# Substitutions in a minibinder directed at a Moraxella NlpC/P60 protein

The target was an NlpC/P60 domain-containing protein from Moraxella.

Target sequence: MIYDDKYYNCLHYAVDKYQAITGIGMDLYVSELMTDKDNRKINPAKLSQFTPLDTPVSPCFAVMRGATVHAGVYHDGLIHHLTESGEQAIPPHIAQLQHGSIKYYAFYPT

Starting binder sequence: NLDFITKEQQEAYDKDLLEFVKSGEKYMKKYKEKSPDIDVTLGDEEYLELLKELLKNTKNKEVKEFLKKKIKDAKINIEYAKKDPDNLEYPIR

In silico complex, binder last:
Amino acid sequence: MIYDDKYYNCLHYAVDKYQAITGIGMDLYVSELMTDKDNRKINPAKLSQFTPLDTPVSPCFAVMRGATVHAGVYHDGLIHHLTESGEQAIPPHIAQLQHGSIKYYAFYPT
Amino acid sequence: NLDFITKEQQEAYDKDLLEFVKSGEKYMKKYKEKSPDIDVTLGDEEYLELLKELLKNTKNKEVKEFLKKKIKDAKINIEYAKKDPDNLEYPIR
């Protein structure tokens, strides 16, 4: 998939990747996880569907804080993510070096 | 901010960073500390200390400049995490 800030960014990829790994339908459109397509901030109304983790589980979401917020999926020791350079699967310490501090979140369907 | 790096520069930079981080892993193995949970559980303060250690141990000028920038960013991020723990203030990219 080709990276696009508005139409297919790292968060779109992360949701698709998580669903591909788990088979869980998330009942979410990625546009609802962001406030709007122009500002692209995390929508706080949707955070209740996610549980922050002190230690990641496989798979879970990884949200990184640097100059921007970057998102991926932690699975089997690697963070799977999409950038303008393409798809990558990298160790967490590399992801932290490139994209900033990592927070992990579980998605548990109700 | 260094957001003007071209794709080719980014790829070369990522390769050099991977090589450099592998060197840092060698230093971590030499110390009497826990196993490589640093990949999955490293907190912001511990990450800052790792960056400082990597800076001490590199001779490459471009990696030094990159690490100095990342140290500055890490200090800022520690302060911002107190104000914005859920990462709501920054755009997703």

All structures and binding effects were predicted by computation, and none was measured experimentally.

## 1. Y47M/L88Y

With Y47M/L88Y, the predicted association with the target deteriorated. Binder Tyr47 had lain against target Gln96 and Leu97 and hydrogen-bonded to their backbone, while binder Leu88 had rested on target Ile42 and Pro44. The variant could not be placed reliably, so neither substitution could be singled out. The starting design remained the running best.

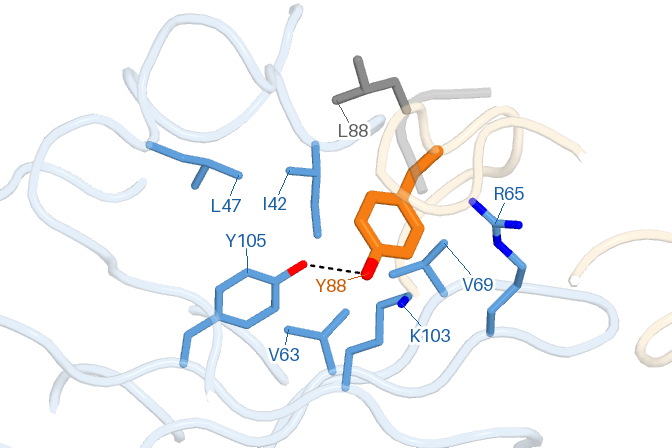
L88Y with target Ile42, Leu47, Arg65 and Val69, showing the old side chain in gray, the new one in orange and target residues in blue. These views use one predicted model apiece and draw its polar contacts as dashes; the description keeps to bonds found in a majority of the models.

## 2. A81N

A81N was expected to leave affinity about where it was. In binder helix 4, Ala81 had only grazed target Arg65, whereas Asn81 hydrogen-bonded to it. The bond may have done little more than replace interactions with water, and the substitution was not kept.

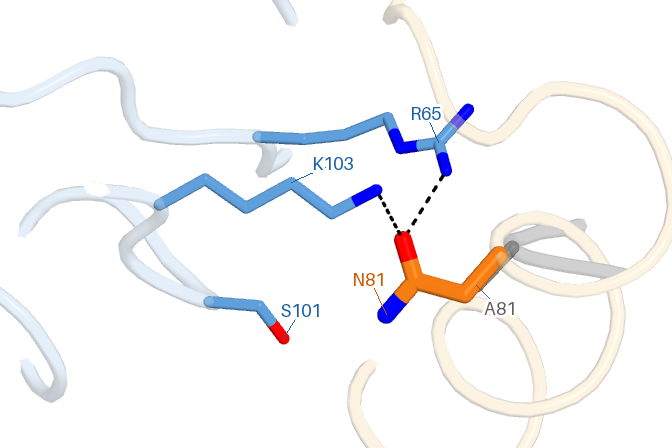
A81N with target Arg65, Ser101 and Lys103.

## 3. Y90R

After Y90R, the computed affinity was much higher. Tyr90, in the binder's C-terminal loop, had skimmed target Arg40, Lys41 and Gly66 through Val69. Arg90 hydrogen-bonded to the backbone of target Gly66 and lay along Ala67, Thr68 and Val69. A flexible chain ending in hydrogen-bond donors plausibly suited this stretch better than a rigid ring. The binder also shifted, bringing its Ile76 onto target Ala67 and drawing its Leu88 off target Pro44. This variant became the running best.

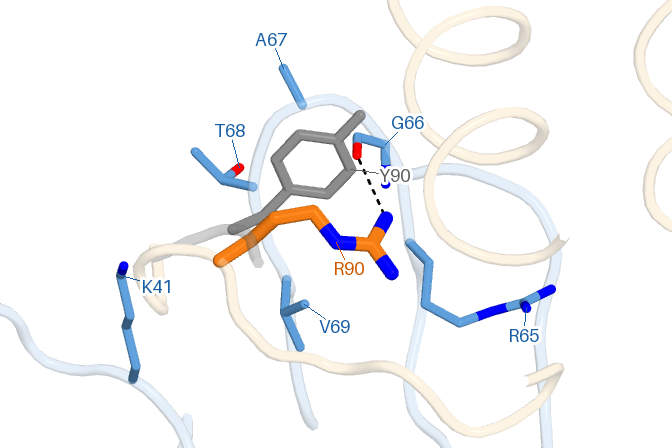
Y90R with target Gly66, Ala67, Thr68 and Val69.

## 4. E89A/R90Q

E89A/R90Q appeared to diminish predicted affinity greatly. Binder loop position 89 made only marginal contact before and after. Binder Gln90 still met target Ala67 and Thr68 but lacked arginine's bond to Gly66 and its contact with Val69. The shorter reach of glutamine was a likely cause, although E89A could have contributed. The running best was unchanged.

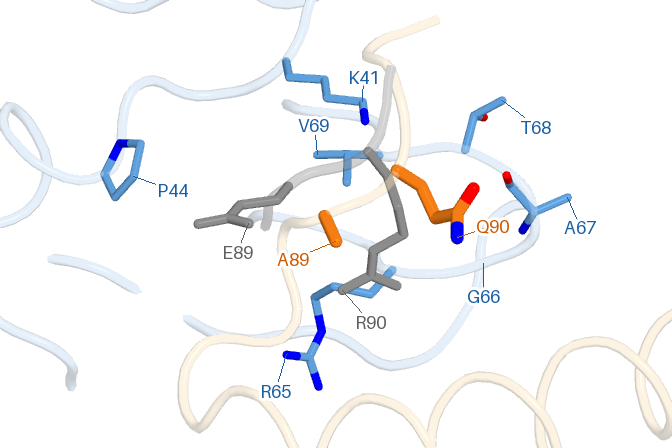
E89A/R90Q with target Lys41, Pro44 and Arg65 through Val69.

## 5. Y47R

With Y47R, the modelled association seemed to hold. In binder helix 3, Arg47 preserved tyrosine's packing against target Gln96, Gly100 and Ser101, and hydrogen-bonded to the backbone of Leu97 as well as Gln96. The binder moved, gaining contacts such as its Met28 against target Ala89, but its Asp44 and Asp86 lost their respective salt bridges to target Arg65 and Lys103. Gains and losses may have cancelled, and the variant was not adopted.

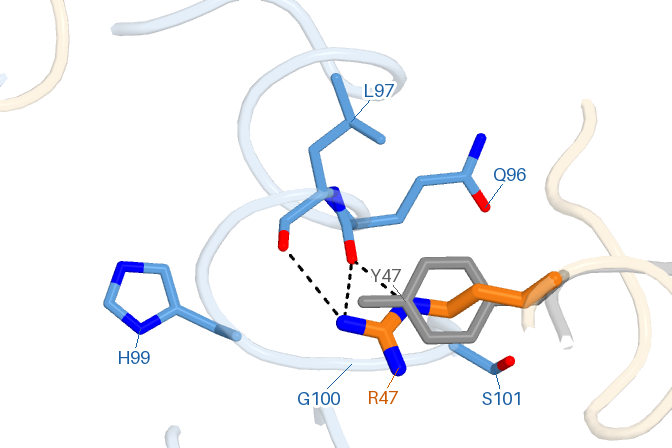
Y47R with target Gln96, Leu97, Gly100 and Ser101.

## 6. F20Y/Y47R

For F20Y/Y47R, affinity was predicted to increase greatly. In binder helix 1, Phe20 had rested on target Leu97, whereas Tyr20 lay against Ile94 and Gln98 of the same target helix. A ring bearing a hydroxyl may have suited this partly polar surface. Binder Arg47 made the same contacts as in variant 5. Because Y47R alone had been neutral, the gain pointed to Tyr20, although it might have required Arg47. Both substitutions joined Y90R in the running best.

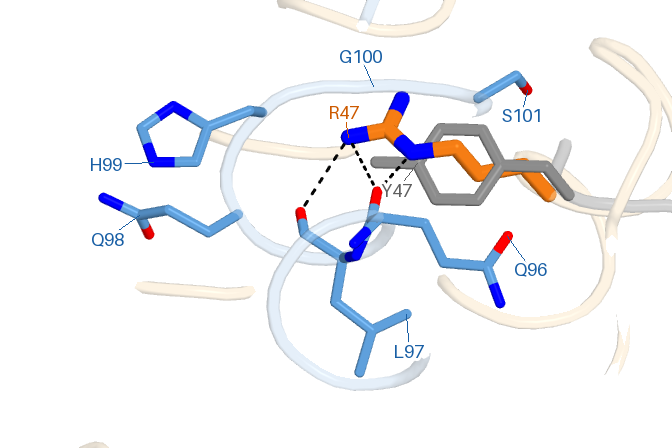
Y47R in the F20Y/Y47R variant, with target Gln96 through Ser101.

## 7. D16N/D86S

After D16N/D86S, the computed affinity was much lower. Asp16, in binder helix 1, had packed against and hydrogen-bonded to target His93, whereas Asn16 merely brushed His93 and Ile94. In the binder's C-terminal loop, Ser86 stayed on target Pro44, but its backbone no longer bonded to target Arg65. A carboxylate may have been the better partner for the histidine, though the two substitutions were not separated. Neither was kept.

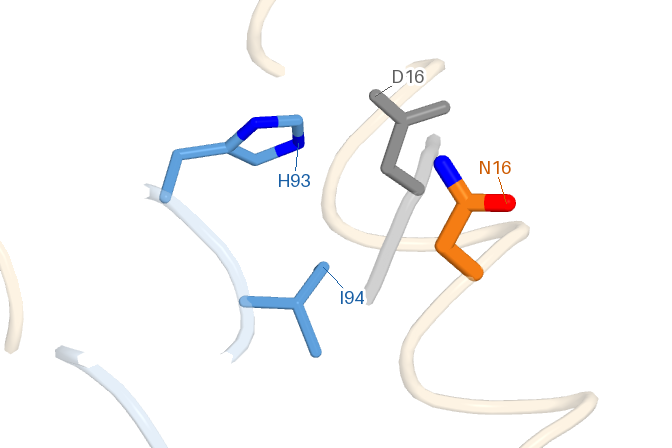
D16N with target His93 and Ile94.

## 8. E89S/I92V

E89S/I92V seemed to reduce modelled affinity. In the binder's C-terminal loop, Ser89 replaced a salt bridge to target Lys41 with a hydrogen bond from its own backbone. Binder Val92 kept the backbone pairing with target Arg40 and met Val69, but lost isoleucine's packing against Leu11, Arg40 and Lys41. The missing charge, the smaller hydrophobic side chain or both could have been responsible. The running best stood.

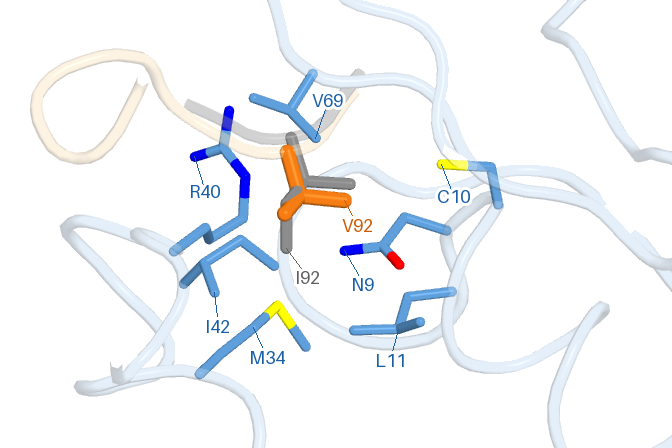
I92V with target Leu11, Met34, Arg40, Ile42 and Val69.

## 9. Y20W

With Y20W, the predicted association deteriorated sharply. Binder Trp20 settled on target Leu97, as phenylalanine had, leaving the Ile94 and Gln98 surface that tyrosine had covered. Along helix 1, binder Tyr13 and Asp16 lost their respective hydrogen bonds to target Gln96 and His93. The larger indole probably could not fit where the phenol had, and so disturbed its neighbours. Tyr20 was retained.

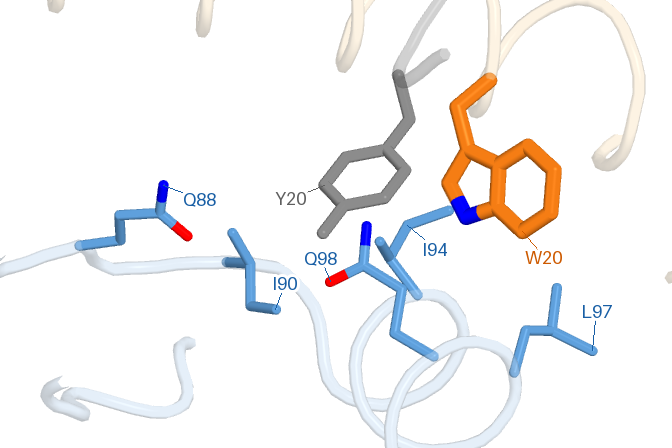
Y20W with target Ile90, Ile94, Leu97 and Gln98.

## 10. E33R/K34E

In the case of E33R/K34E, affinity was expected to stay roughly level. Neither binder loop residue had made a lasting contact with the target. Afterwards, Arg33 just reached target His93 and Glu34 remained free. These charge reversals were probably too peripheral to matter, and they were not carried forward.

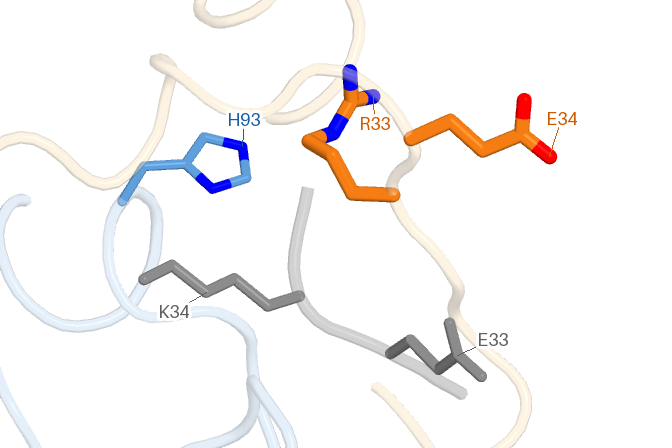
E33R/K34E with target His93, the old binder superimposed on the new pose.

## 11. R90G

After R90G, the modelled affinity was far lower. Binder Arg90 had bonded to the backbone of target Gly66 and Ala67 and lain across Thr68 and Val69. Gly90 made only glancing contact with target Arg40, Lys41 and Val69. This single substitution supported a direct role for the arginine side chain, although glycine may also have loosened the loop. Arg90 was retained.

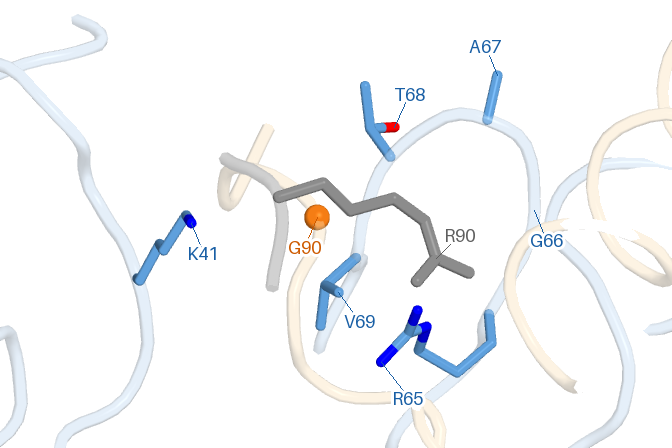
R90G with target Lys41 and Arg65 through Val69.

## 12. D73K

D73K appeared to diminish computed affinity severely. In binder helix 4, Asp73 had sat against target Ala67, whereas Lys73 found no stable partner. Distant contacts also disappeared, including binder Tyr31 with target Pro91 and binder Ile38 with target His93. The small local contact did not readily explain so large an effect, and the longer, oppositely charged side chain may have altered how the binder was seated. The variant was discarded.

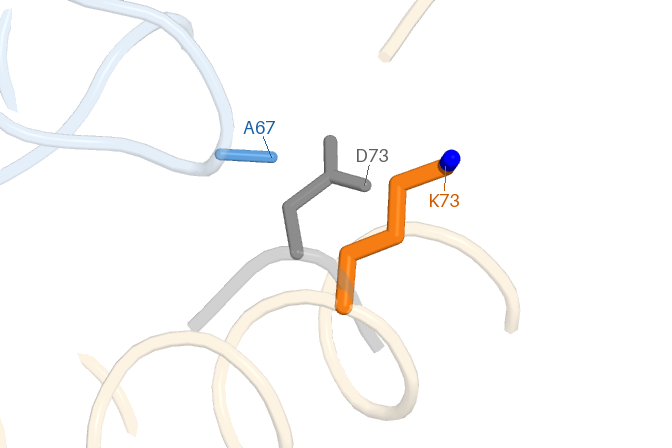
D73K with target Ala67.

## 13. L42F

With L42F, the predicted association weakened greatly. Binder loop residue 42 kept its backbone hydrogen bonds to target Gln96 and Ser101, and the ring extended its packing from Gln96 to Leu97. However, binder Tyr13 lost its contact with target His93 and its bond to Gln96, and binder Asp16 lost its bond to His93. The added bulk may have crowded helix 1 away from the target. Leu42 was retained.

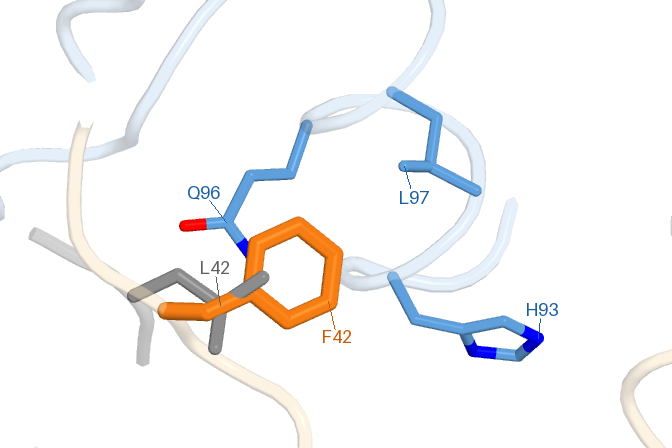
L42F with target His93, Gln96 and Leu97.

## 14. L88I

For L88I, affinity was predicted to decrease. In the binder's C-terminal loop, Leu88 had reached target Ile42, Pro44, Leu47, Arg65 and Val69. Ile88 no longer met Arg65 or Val69. Since the two side chains are equal in size, branching closer to the backbone probably fitted this site less well. The running best was unchanged.

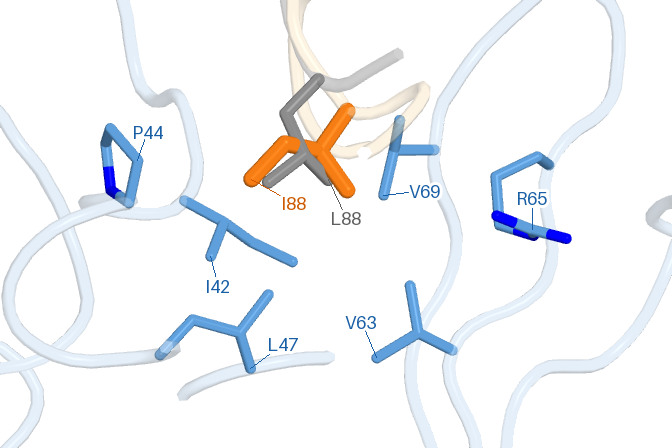
L88I with target Ile42, Pro44, Leu47, Arg65 and Val69.

## 15. Y27E

After Y27E, the computed affinity was about the same. In binder helix 2, Tyr27 had rested on target Pro91, whereas Glu27 only skirted target Ala89 and Ile90. Meanwhile, binder Tyr20 gained a hydrogen bond to target Gln98, and binder Phe66 met target Leu97. Either the ring contributed little or these gains offset its loss. The substitution was not adopted.

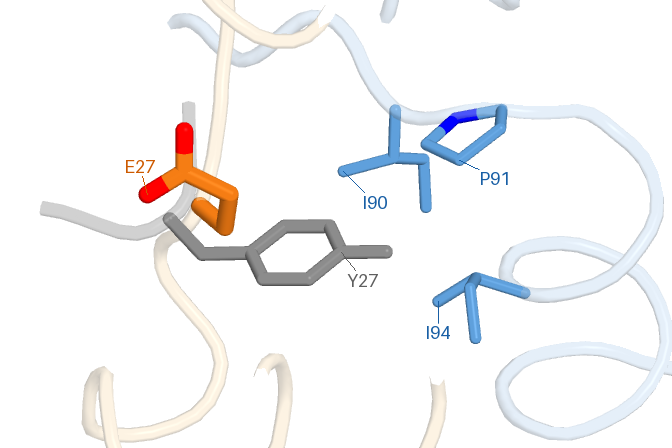
Y27E with target Ile90, Pro91 and Ile94.

## 16. I38Q/N87E

I38Q/N87E seemed to lower predicted affinity. Binder loop residue 38 left target His93 to lie against Pro92 and bond to the backbone of target Gly77. Binder Glu87 formed salt bridges with target Arg65 and Lys103 but lacked the backbone hydrogen bond that Asn87 had made to Arg65. Binder Tyr13 also lost its bond to target Gln96, and binder Asp73 left target Ala67. The new polar contacts apparently did not repay these losses, and neither substitution was tested alone or kept.

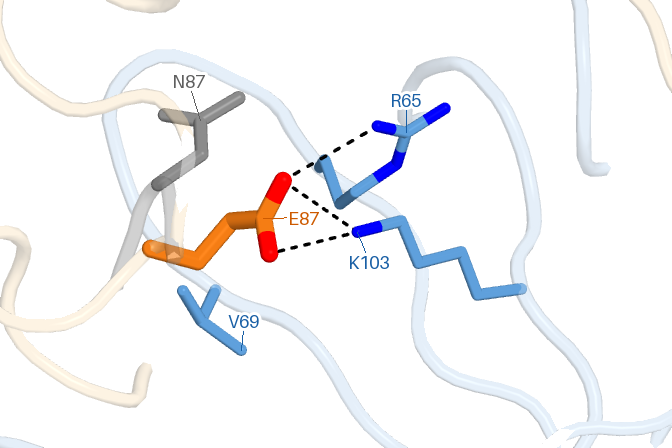
N87E with target Arg65, Val69 and Lys103.

## 17. L17A

With L17A, the modelled association deteriorated greatly. In binder helix 1, Leu17 had packed against target Leu97, whereas Ala17 scarcely reached target Ile94. The binder shifted, and its Tyr13 lost target His93, Gln96 and Leu97 and moved onto Gln88. The contact between the leucines probably helped hold helix 1 in position. The substitution was rejected.

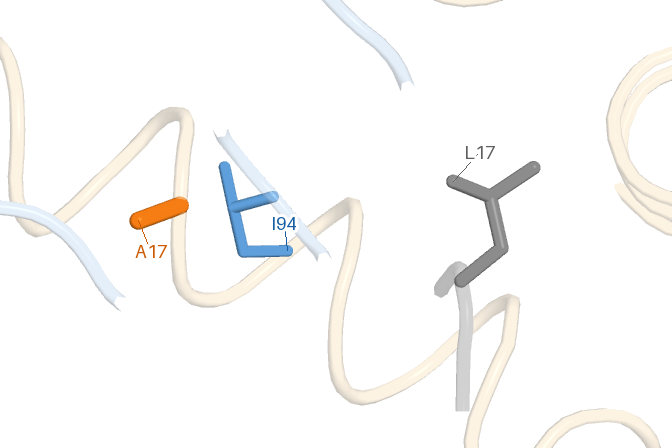
L17A with target Ile94, the old binder superimposed on the new pose.

## Final design and preferences of the target

The best design overall was variant 6, which carried F20Y/Y47R/Y90R. It was predicted to bind far better than the starting design, and its interface was modelled with confidence.

Final binder sequence: NLDFITKEQQEAYDKDLLEYVKSGEKYMKKYKEKSPDIDVTLGDEERLELLKELLKNTKNKEVKEFLKKKIKDAKINIEYAKKDPDNLERPIR

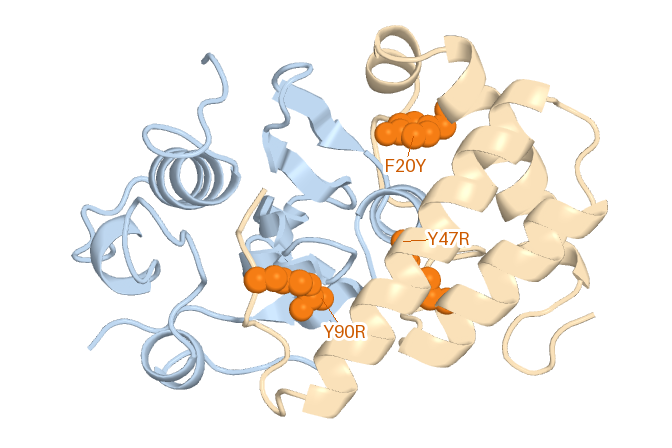
The final complex, with the target in pale blue, the binder in pale orange and the F20Y/Y47R/Y90R side chains as orange spheres.

The predictions favored a binder that engaged two regions of the target. At the target helix spanning His93 to Gln98, they favored a substantial aliphatic side chain at binder position 17, tyrosine over phenylalanine or tryptophan at 20, and leucine over phenylalanine at 42. Hydrogen bonds from binder Tyr13 and Asp16 appeared worth preserving, since their loss repeatedly accompanied poorer outcomes. Binder position 47 accepted either tyrosine or arginine against the target backbone, though only arginine was examined alongside Tyr20.

In the second region, the predictions favored arginine at binder position 90 to bond to the backbone of target Gly66 and Ala67, leucine over isoleucine at 88, and aspartate over lysine at 73. Support for binder Asp86, Asn87, Glu89 and Ile92 was less direct, coming only from paired substitutions. Binder Arg93 formed salt bridges with target Asp5 and Glu84 but was never varied.

The predictions disfavored truncating binder residues 17 or 90, enlarging Tyr20 or Leu42, and reversing the charge at 73. Peripheral charge changes and added side-chain bonds to target Arg65 brought no predicted gain in the variants examined. Overall, the predictions favored side chains that fitted their own site while leaving helix 1 and the C-terminal loop seated on the target.